# Fitting a minibinder to a Helicobacter DUF177 protein

A surface that mixes oily side chains with acidic ones poses an awkward chemical problem. A binder has to cover the first kind without stranding the second away from water. Here that surface belongs to a DUF177 domain-containing protein from Helicobacter, and the candidate is a helical minibinder of 65 residues. All structures and binding effects here are computed predictions, with no experimental measurements behind them.

Target, possibly one domain of the protein: MRIAFRKVYSGPKEIHCELDVDSSYIDEHEKAFLSGNIERVSPKLVKFQGKLYAKLELICVKSGEPFYKVIEQDLTLYFSDGIWNIQSQTLAIESLDVIEFFDGFIDFDFVLKSEIESIRLDYNVKE

Starting binder: NKLSKKYRIRLIILKRQMKKNPKRYHPNGYPYFMRLMGPDEEDEEVKEEFMKEFIKIMKEVMKEI

Backbone model:
């Protein structure tokens, strides 16, 4: 799912991005989605506020055994249309708090895939 | 910037996770995170840039803890 920066307005707009099983990022017994609202907060900046849901098969770093885990977290993301210049902004939103896109679109599939990849690479321990 | 969007987003997610759950992320653990999440198969320039940004994140998070 891709959304043009030009079409994001100041009022909240509901979005839902779910990975398909055939996308090669999740298996048939896994699930992952982003759900929430986007809105423009400045000429170049868009805010997402919502939730990340993931049901994934992970590898326990202590035992090496696979296990299923449900991950639910509140998530706030910022997207910039081009380079985000810290020096002209308040320090409340640093450059490493902003995901920059350079083709005029927010690619939510790419963001969601990146979140899932990071969870798989994280320090996962079976309860 | 020498880092692809993939690695920039990894750094953003890593910063968020360090702030949220610092007990899982040891302050002196950056070699460990480089092996797991870093650009192991990239040019040395990309590895250096990722390491530089990772160190900035650790210093910032450590100040806030």
């Amino acid at each position: 799912m891709r959304i043009a920066f030009r079409k994001v307005y100041s009022g909240p707009k509901e979005i839902h991005c779910e990975l398909d099983v055939d996308s090669s990022y999740i298996d048939e017994h896994e699930k992952a989605f982003l759900s929430g609202n986007i809105e423009r907060v400045s000429p170049k900046l868009v805010k997402f506020q919502g939730k990340l849901y993931a049901k994934l098969e992970l590898i326990c770093v202590k035992s090496g055994e696979p296990f299923y885990k449900v991950i639910e977290q509140d998530l706030t993301l910022y997207f910039s249309d081009g380079i985000w210049n810290i020096q002209s902004q308040t320090l409340a939103i640093e450059s490493l708090d902003v995901i920059e896109f350079f083709d005029g679109f927010i690619d939510f599939d790419f963001v969601l895939k990146s979140e899932i990849e990071s969870i798989r690479l994280d320090y996962n321990v079976k309860e | 910037n020498k880092l692809s969007k993939k690695y920039r987003i990894r750094l953003i997610i890593l910063k968020r996770q360090m702030k949220k759950n610092p007990k899982r992320y040891h302050p002196n653990g950056y070699p460990y995170f480089m092996r797991l999440m870093g650009p192991d198969e990239e040019d040395e320039e990309v590895k250096e840039e990722f390491m530089k940004e990772f160190i900035k994140i650790m210093k910032e998070v450590m100040k806030e803890i």

Residues mentioned with numbers up to 60 are the binder's, and those from 61 upward are the target's. Each mutant carries two swaps and is compared with the running best, which it replaces only if it does better.

## The first helix and its neighbours

What do valine in place of Lys5 and asparagine in place of Gln17 do to predicted affinity? Both sit in the first helix of the starting binder, which has no reliable docked position.

Result: They leave it about the same. The mutant is equally unsettled, so there are no contacts to interpret, and the starting design stays.

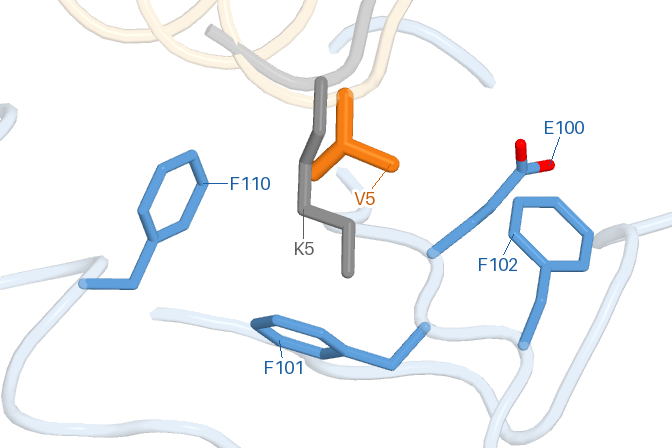
Valine in place of Lys5 near the target's Glu100, Phe101 and Phe110, with the old side chain gray, the new one orange and the target blue. Here and below, any dashes link polar atoms that lie close in one sampled model; the description keeps to bonds found in a majority of the models.

Are leucine in place of Ile9 and phenylalanine in place of Leu36 expected to increase affinity? The old residues, in the first and third helices, have no dependable contacts.

Result: Yes, a large increase is expected, and this becomes the running best. The binder now docks, with Leu9 against the target's Ile99, Phe110 and Ser114, and Phe36 on Ser118. Leucine's different branching may suit the oily patch while the ring adds a broad contact, though neither swap can be credited alone.

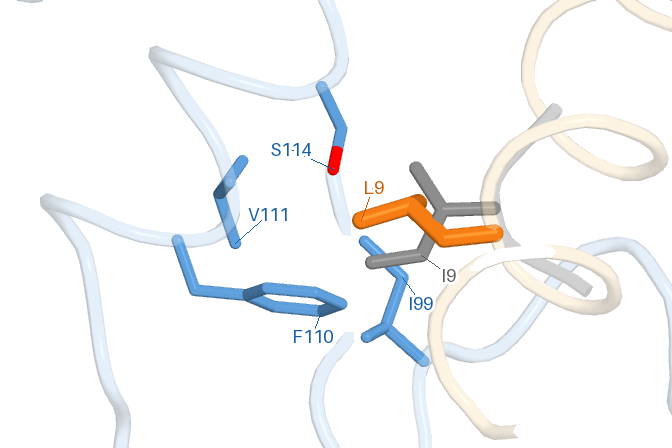
Leucine in place of Ile9, with the target's Ile99, Phe110, Val111 and Ser114.

Do arginine in place of Lys6 and glutamate in place of Arg35 qualify as improvements? Lys6 grazes the target's Phe110 and Glu117, while Arg35, in the third helix, brushes Val61, Leu121 and Asp122.

Result: They don't; predicted binding falls sharply, and both are dropped. The model can no longer place the binder. Glutamate may be repelled by Asp122, though the effect could also come from losing arginine itself.

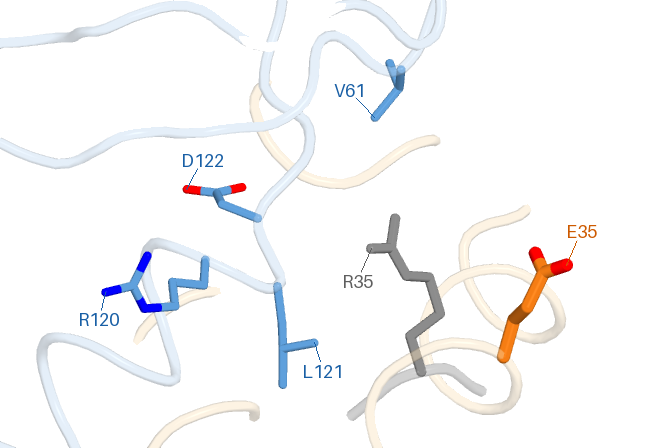
Glutamate in place of Arg35, with the target's Val61, Arg120, Leu121 and Asp122.

Is the mutant with glutamine in place of both Arg10 and Ile13 a stronger binder? Arg10 forms a salt bridge with the target's Glu117, and Ile13 rests on Ser114, Glu115 and Ser118.

Result: No, it is predicted to be much weaker and is set aside. Docking becomes uncertain, plausibly because a charge pair and a nonpolar contact with the same target helix disappear together.

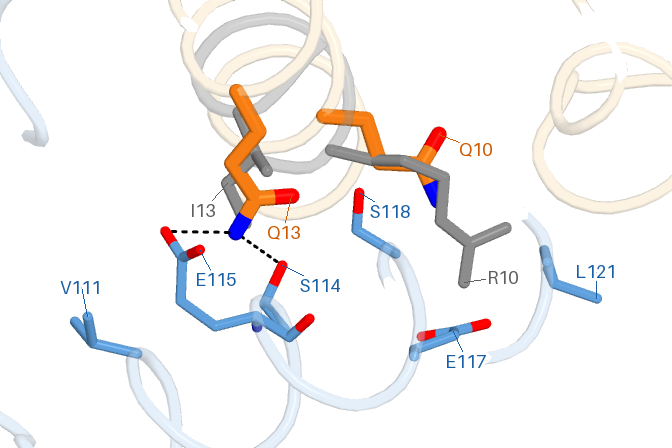
Glutamine in place of Arg10 and Ile13, with target residues including Ser114, Glu115, Glu117 and Ser118.

What do proline in place of Lys20 and lysine in place of Arg35 do to affinity? Lys20, late in the first helix, skims the target's Gln73 and Asp74, and Arg35 lies lightly against Leu121 and its neighbours.

Result: They greatly reduce it in the model, so neither is kept. No clear binding position survives. Proline may distort the helix, and lysine retains the charge but lacks arginine's flat, hydrogen-bonding tip.

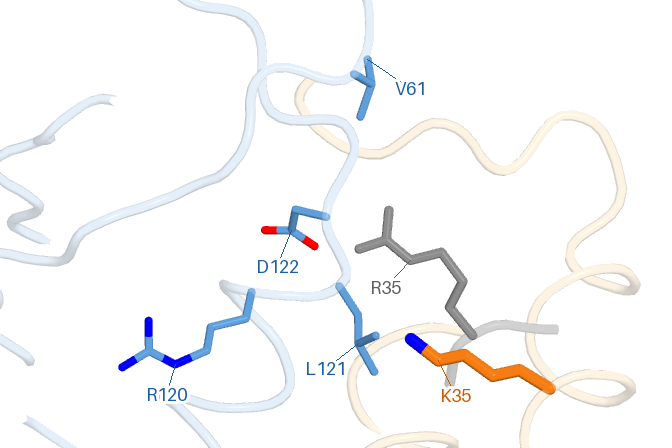
Lysine in place of Arg35, with the target's Val61, Arg120, Leu121 and Asp122.

## Around the target's Asp122 and Tyr123

Should we expect more affinity from phenylalanine in place of Arg24 and tryptophan in place of Tyr25? In the second helix, Arg24 pairs with the target's Asp122 and hydrogen bonds to the Tyr123 backbone, while Tyr25 just reaches Asp122.

Result: No; a decrease is expected, and the running best stands. Phe24 leans on Tyr123, but Trp25 finds no lasting partner, and the binder's Glu60 ends up near the like-charged Glu94. Two bulky rings may suit this polar loop poorly.

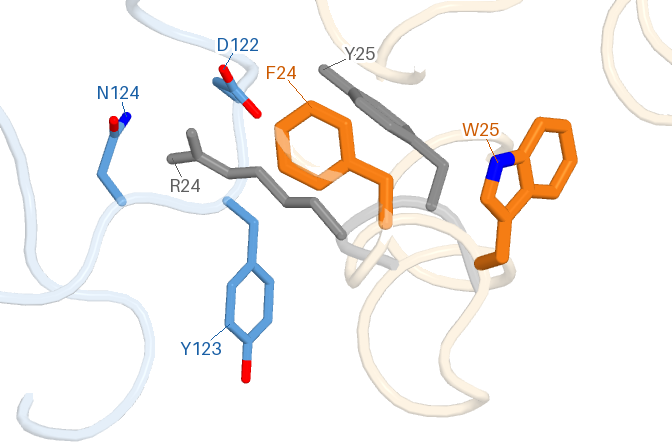
Phenylalanine in place of Arg24 and tryptophan in place of Tyr25, with the target's Asp122, Tyr123 and Asn124.

If we keep only mutants that improve binding, do glutamine in place of Arg24 and glutamate in place of Pro27 qualify? Arg24 holds the same two polar links, and Pro27 has no regular target contact.

Result: They qualify; predicted binding goes up, making this the running best. Gln24 lies against Tyr123, as does the binder's Asn28, and Tyr32 meets Asp122. The salt bridge at position 24 is apparently dispensable. Glu27 stays clear of the target, so any contribution from it is probably indirect.

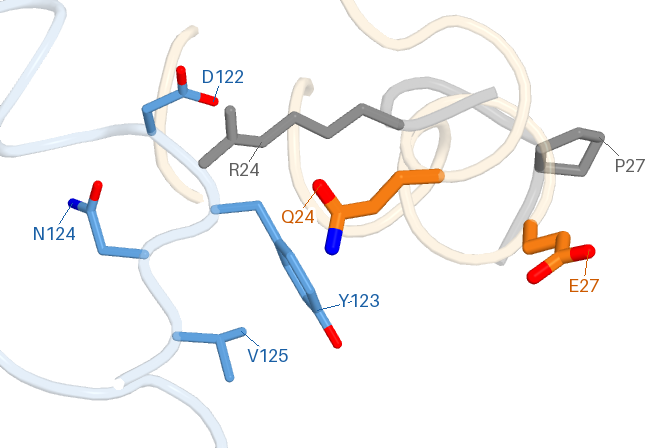
Glutamine in place of Arg24 and glutamate in place of Pro27, with the target's Asp122, Tyr123 and Asn124.

Do phenylalanine in place of Arg10 and histidine in place of Asn28 make a stronger binder? Arg10 pairs with the target's Glu117, and Asn28, in a loop, touches Tyr123.

Result: No, the prediction is far weaker, and both are discarded. His28 adds a hydrogen bond to Tyr123, and Lys6 picks up Glu117, but Phe10 only grazes Ser118. The new links seem unable to replace Arg10's salt bridge.

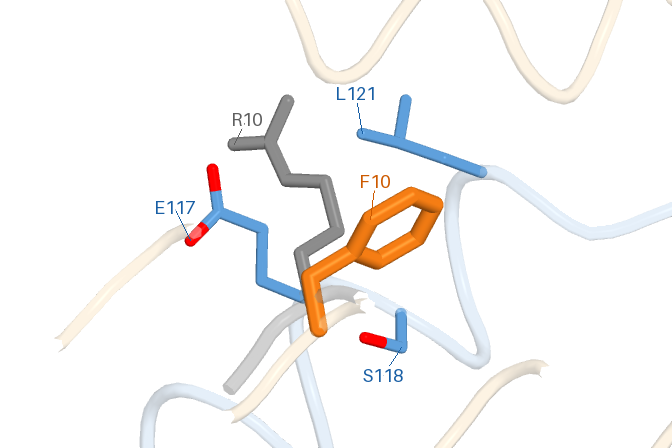
Phenylalanine in place of Arg10, with the target's Glu117, Ser118 and Leu121.

How does affinity respond to glycine in place of Lys5 and valine in place of Tyr32? Lys5 lies across the target's Phe101 and Phe110. Tyr32, in the third helix, touches Val61, Asp122 and Tyr123, whose backbone it also hydrogen bonds.

Result: Predicted affinity drops steeply, so the running best is unchanged. Gly5 hardly reaches Phe110, and Val32 loses steady contact altogether. The shorter residues probably leave gaps at both ends of the interface.

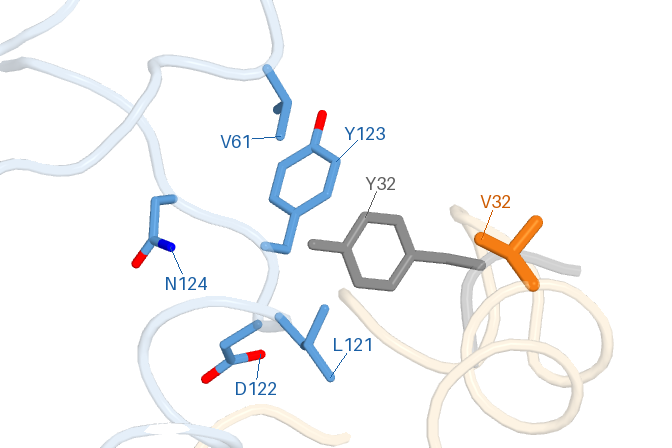
Valine in place of Tyr32, with target residues including Val61, Asp122 and Tyr123.

Are lysine in place of Gln24 and arginine in place of Tyr25 expected to raise affinity? Gln24 rests on the target's Tyr123, and Tyr25 now hydrogen bonds to Asp122.

Result: No; a large decrease is expected, and neither goes forward. The binder has no trustworthy position, despite the added positive charge near an acid. Losing tyrosine's particular shape and hydroxyl may be part of the reason.

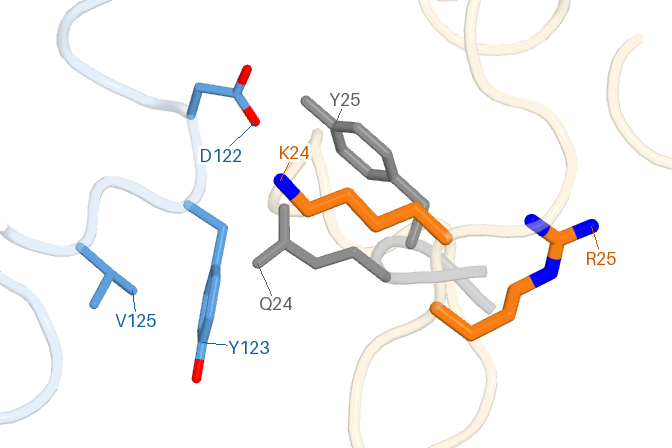
Lysine in place of Gln24 and arginine in place of Tyr25, with the target's Asp122, Tyr123 and Val125.

## Along the target's helix and into its loop

Do leucine in place of Arg10 and arginine in place of Gln17 earn a place? Arg10 bridges to the target's Glu117, while Gln17 lightly touches Ser118 and Asp122.

Result: They don't; modelled binding is much poorer. Arg17 forms salt bridges with Glu115 and Asp122, and Leu10 meets Ser118, but the binder's Ile13 and Met37 lose their hold on that serine. Moving the arginine may cost close packing as well as the link to Glu117.

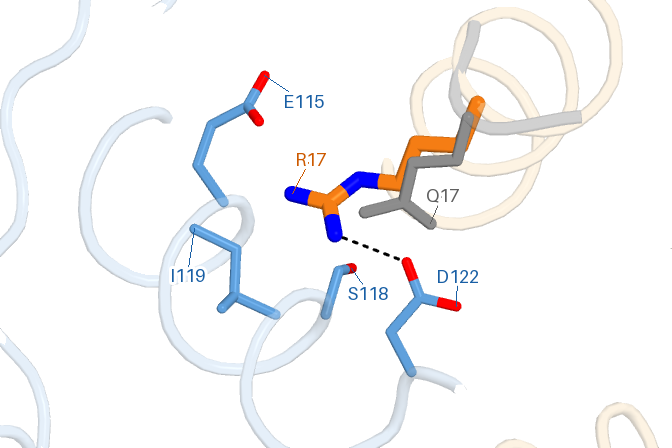
Arginine in place of Gln17, with the target's Glu115, Ser118, Ile119 and Asp122.

Is the mutant with proline in place of Gly29 and isoleucine in place of Pro31 a stronger binder? Both positions lie early in the third helix, without steady target contacts.

Result: Yes, it is predicted to be stronger and becomes the running best. Neither new residue engages the target, but Leu9 gains Val111, and Gln17 hydrogen bonds to the Ser118 backbone. Some contacts lapse, including Asn28 with Tyr123. Proline often suits a helix's very start, so moving it may reshape the binder helpfully.

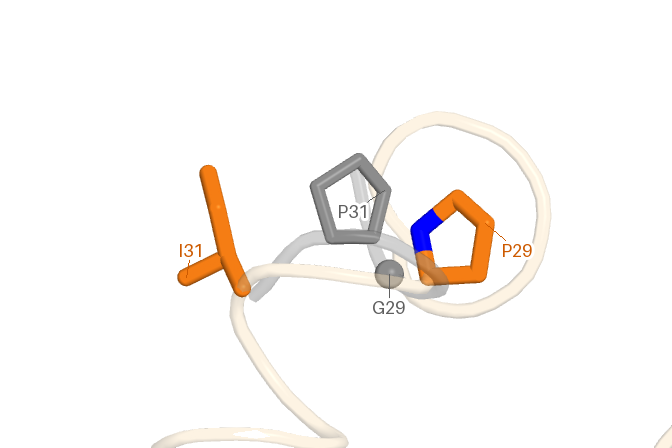
Proline in place of Gly29 and isoleucine in place of Pro31, with the old binder laid onto the new pose and no target residue close enough to draw.

What do methionine in place of Lys5 and phenylalanine in place of Lys6 do to affinity? Lys5 covers the target's Phe101 and Phe110, and Lys6 now pairs with Glu117.

Result: They leave predicted affinity about level and are not adopted. Met5 covers the same rings, suggesting that a long, flexible chain matters more here than charge. Phe6 gives up the salt bridge with no evident net cost.

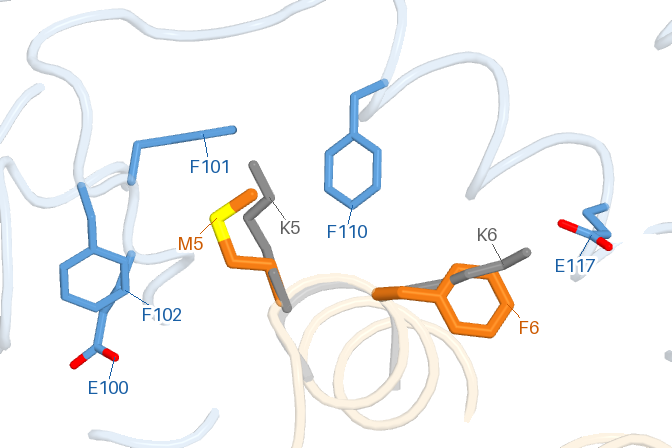
Methionine in place of Lys5 and phenylalanine in place of Lys6, with the target's Phe101, Phe110 and Glu117.

Is an affinity gain expected from arginine in place of Gln17 and lysine in place of Gln24? Gln17 hydrogen bonds to the target's backbone at Ser118 and Ile119, and Gln24 touches Tyr123.

Result: No; a decrease is expected, and both glutamines stay. Arg17 pairs with Glu115 and Asp122, and Lys24 also reaches Asp122. However, Leu9 loses Val111, Phe36 loses Leu121, and Arg35 loses a backbone bond to Arg120. Exposed salt bridges may be poor compensation for that fit.

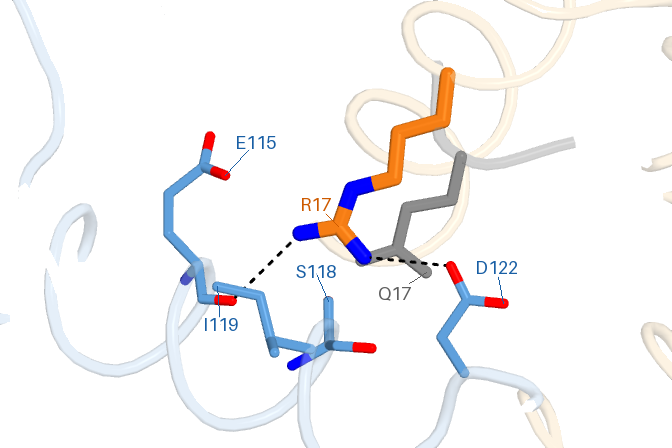
Arginine in place of Gln17, with the target's Glu115, Ser118, Ile119 and Asp122.

## The aromatic patch and the backbone contacts

Do phenylalanine in place of Lys5 and glutamine in place of Asn21 qualify on binding? Lys5 spans the target's two phenylalanines, and Asn21, in a loop, barely reaches Tyr123.

Result: They don't; computed binding falls a long way, and both are dropped. Phe5 adds Ile99, and Gln21 bonds to the Tyr123 backbone. Meanwhile Arg16 leaves Leu75, and Gln17 and Arg35 each lose a backbone hydrogen bond. The larger side chains may nudge the binder out of register.

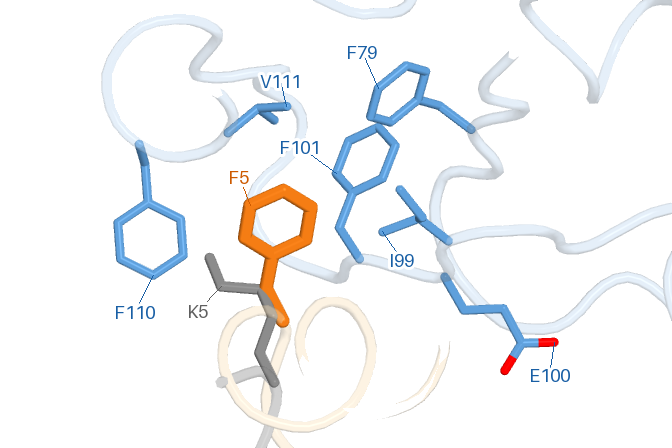
Phenylalanine in place of Lys5, with target residues including Ile99, Phe101 and Phe110.

Do tryptophan in place of Tyr25 and lysine in place of Arg35 give a stronger binder? Tyr25 hydrogen bonds to the target's Asp122. Arg35 now bonds to the backbone of Arg120 and Leu121 and lies against Leu121.

Result: No, it is predicted to be far weaker and is not kept. The docking is unreliable. Both swaps preserve general chemical character, which suggests that exact hydrogen-bond geometry matters at one or both positions.

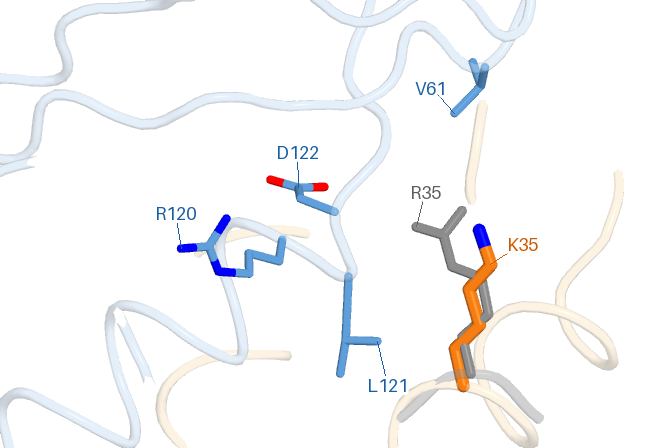
Lysine in place of Arg35, with the target's Val61, Arg120, Leu121 and Asp122.

What happens to affinity with phenylalanine in place of Arg10 and methionine in place of Arg35? These arginines hold the target's Glu117 and the backbone at Arg120 and Leu121, respectively.

Result: Modelled affinity is greatly reduced, so both arginines stay. The binder no longer settles in one place, probably because neither nonpolar side chain can supply those polar links.

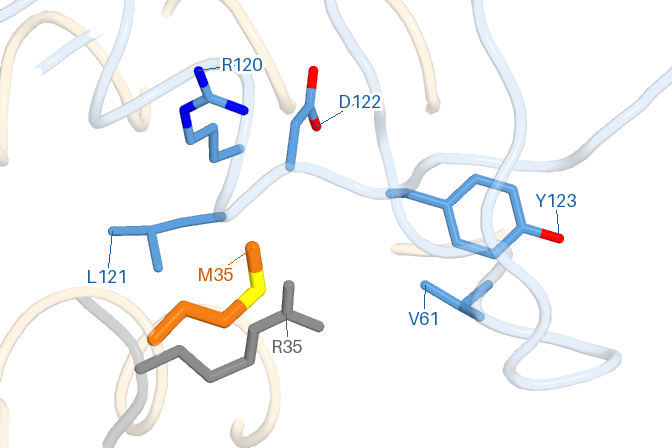
Methionine in place of Arg35, with the mutant laid onto the earlier design's pose beside the target's Arg120, Leu121 and Asp122.

Are tyrosine in place of Lys6 and lysine in place of Ile13 expected to increase affinity? Lys6 pairs with the target's Glu117, and Ile13 sits on Ser114, Glu115 and Ser118.

Result: No; a large decrease is expected, and the running best holds. No convincing complex emerges. Since an aromatic residue was tolerated at position 6 earlier, putting a charge into Ile13's packed position is the likelier cause.

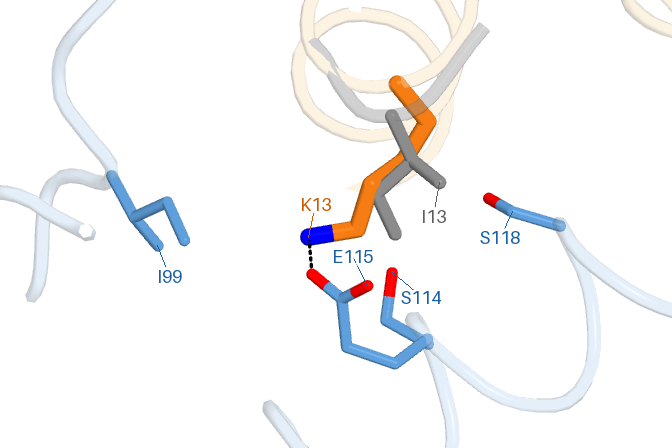
Lysine in place of Ile13, with the target's Ile99, Ser114, Glu115 and Ser118.

## What this target wants

The best design overall carries Leu9, Gln24, Glu27, Pro29, Ile31 and Phe36. It is predicted to bind far better than the start, with a confidently modelled interface.

Final binder: NKLSKKYRLRLIILKRQMKKNPKQYHENPYIYFMRFMGPDEEDEEVKEEFMKEFIKIMKEVMKEI

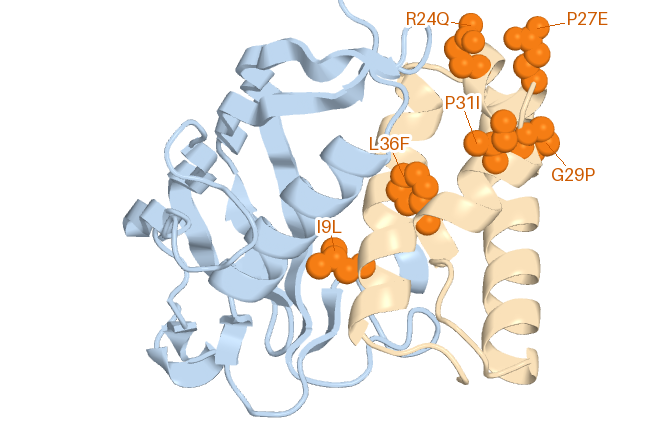
The final complex, with the target pale blue, the binder pale orange and side chains that differ from the start as orange spheres.

The predictions favor a nonpolar core: the binder's Leu9 on the target's Ile99, Phe110 and Val111, Ile13 against the target helix, and Phe36 on Ser118 and Leu121. Position 5 seems to suit a long, flexible chain across Phe101 and Phe110.

Around that core, they favor Arg10 facing Glu117 and Arg35 gripping the backbone at Arg120 and Leu121. Every mutant replacing either is predicted to be much worse, although each also carries a second swap. Arg8, Lys15 and Arg16 pair with Glu100, Asp97 and Glu115, but none was varied.

Toward the target's loop, the preference is for neutral side chains: Gln17 bonding to the backbone, Tyr25 to Asp122, and Gln24 and Tyr32 resting on Tyr123. The predictions argue against polar residues at 13, shrinking Tyr32, and adding positive charge at 17, 24 or 25 simply because an acid is nearby.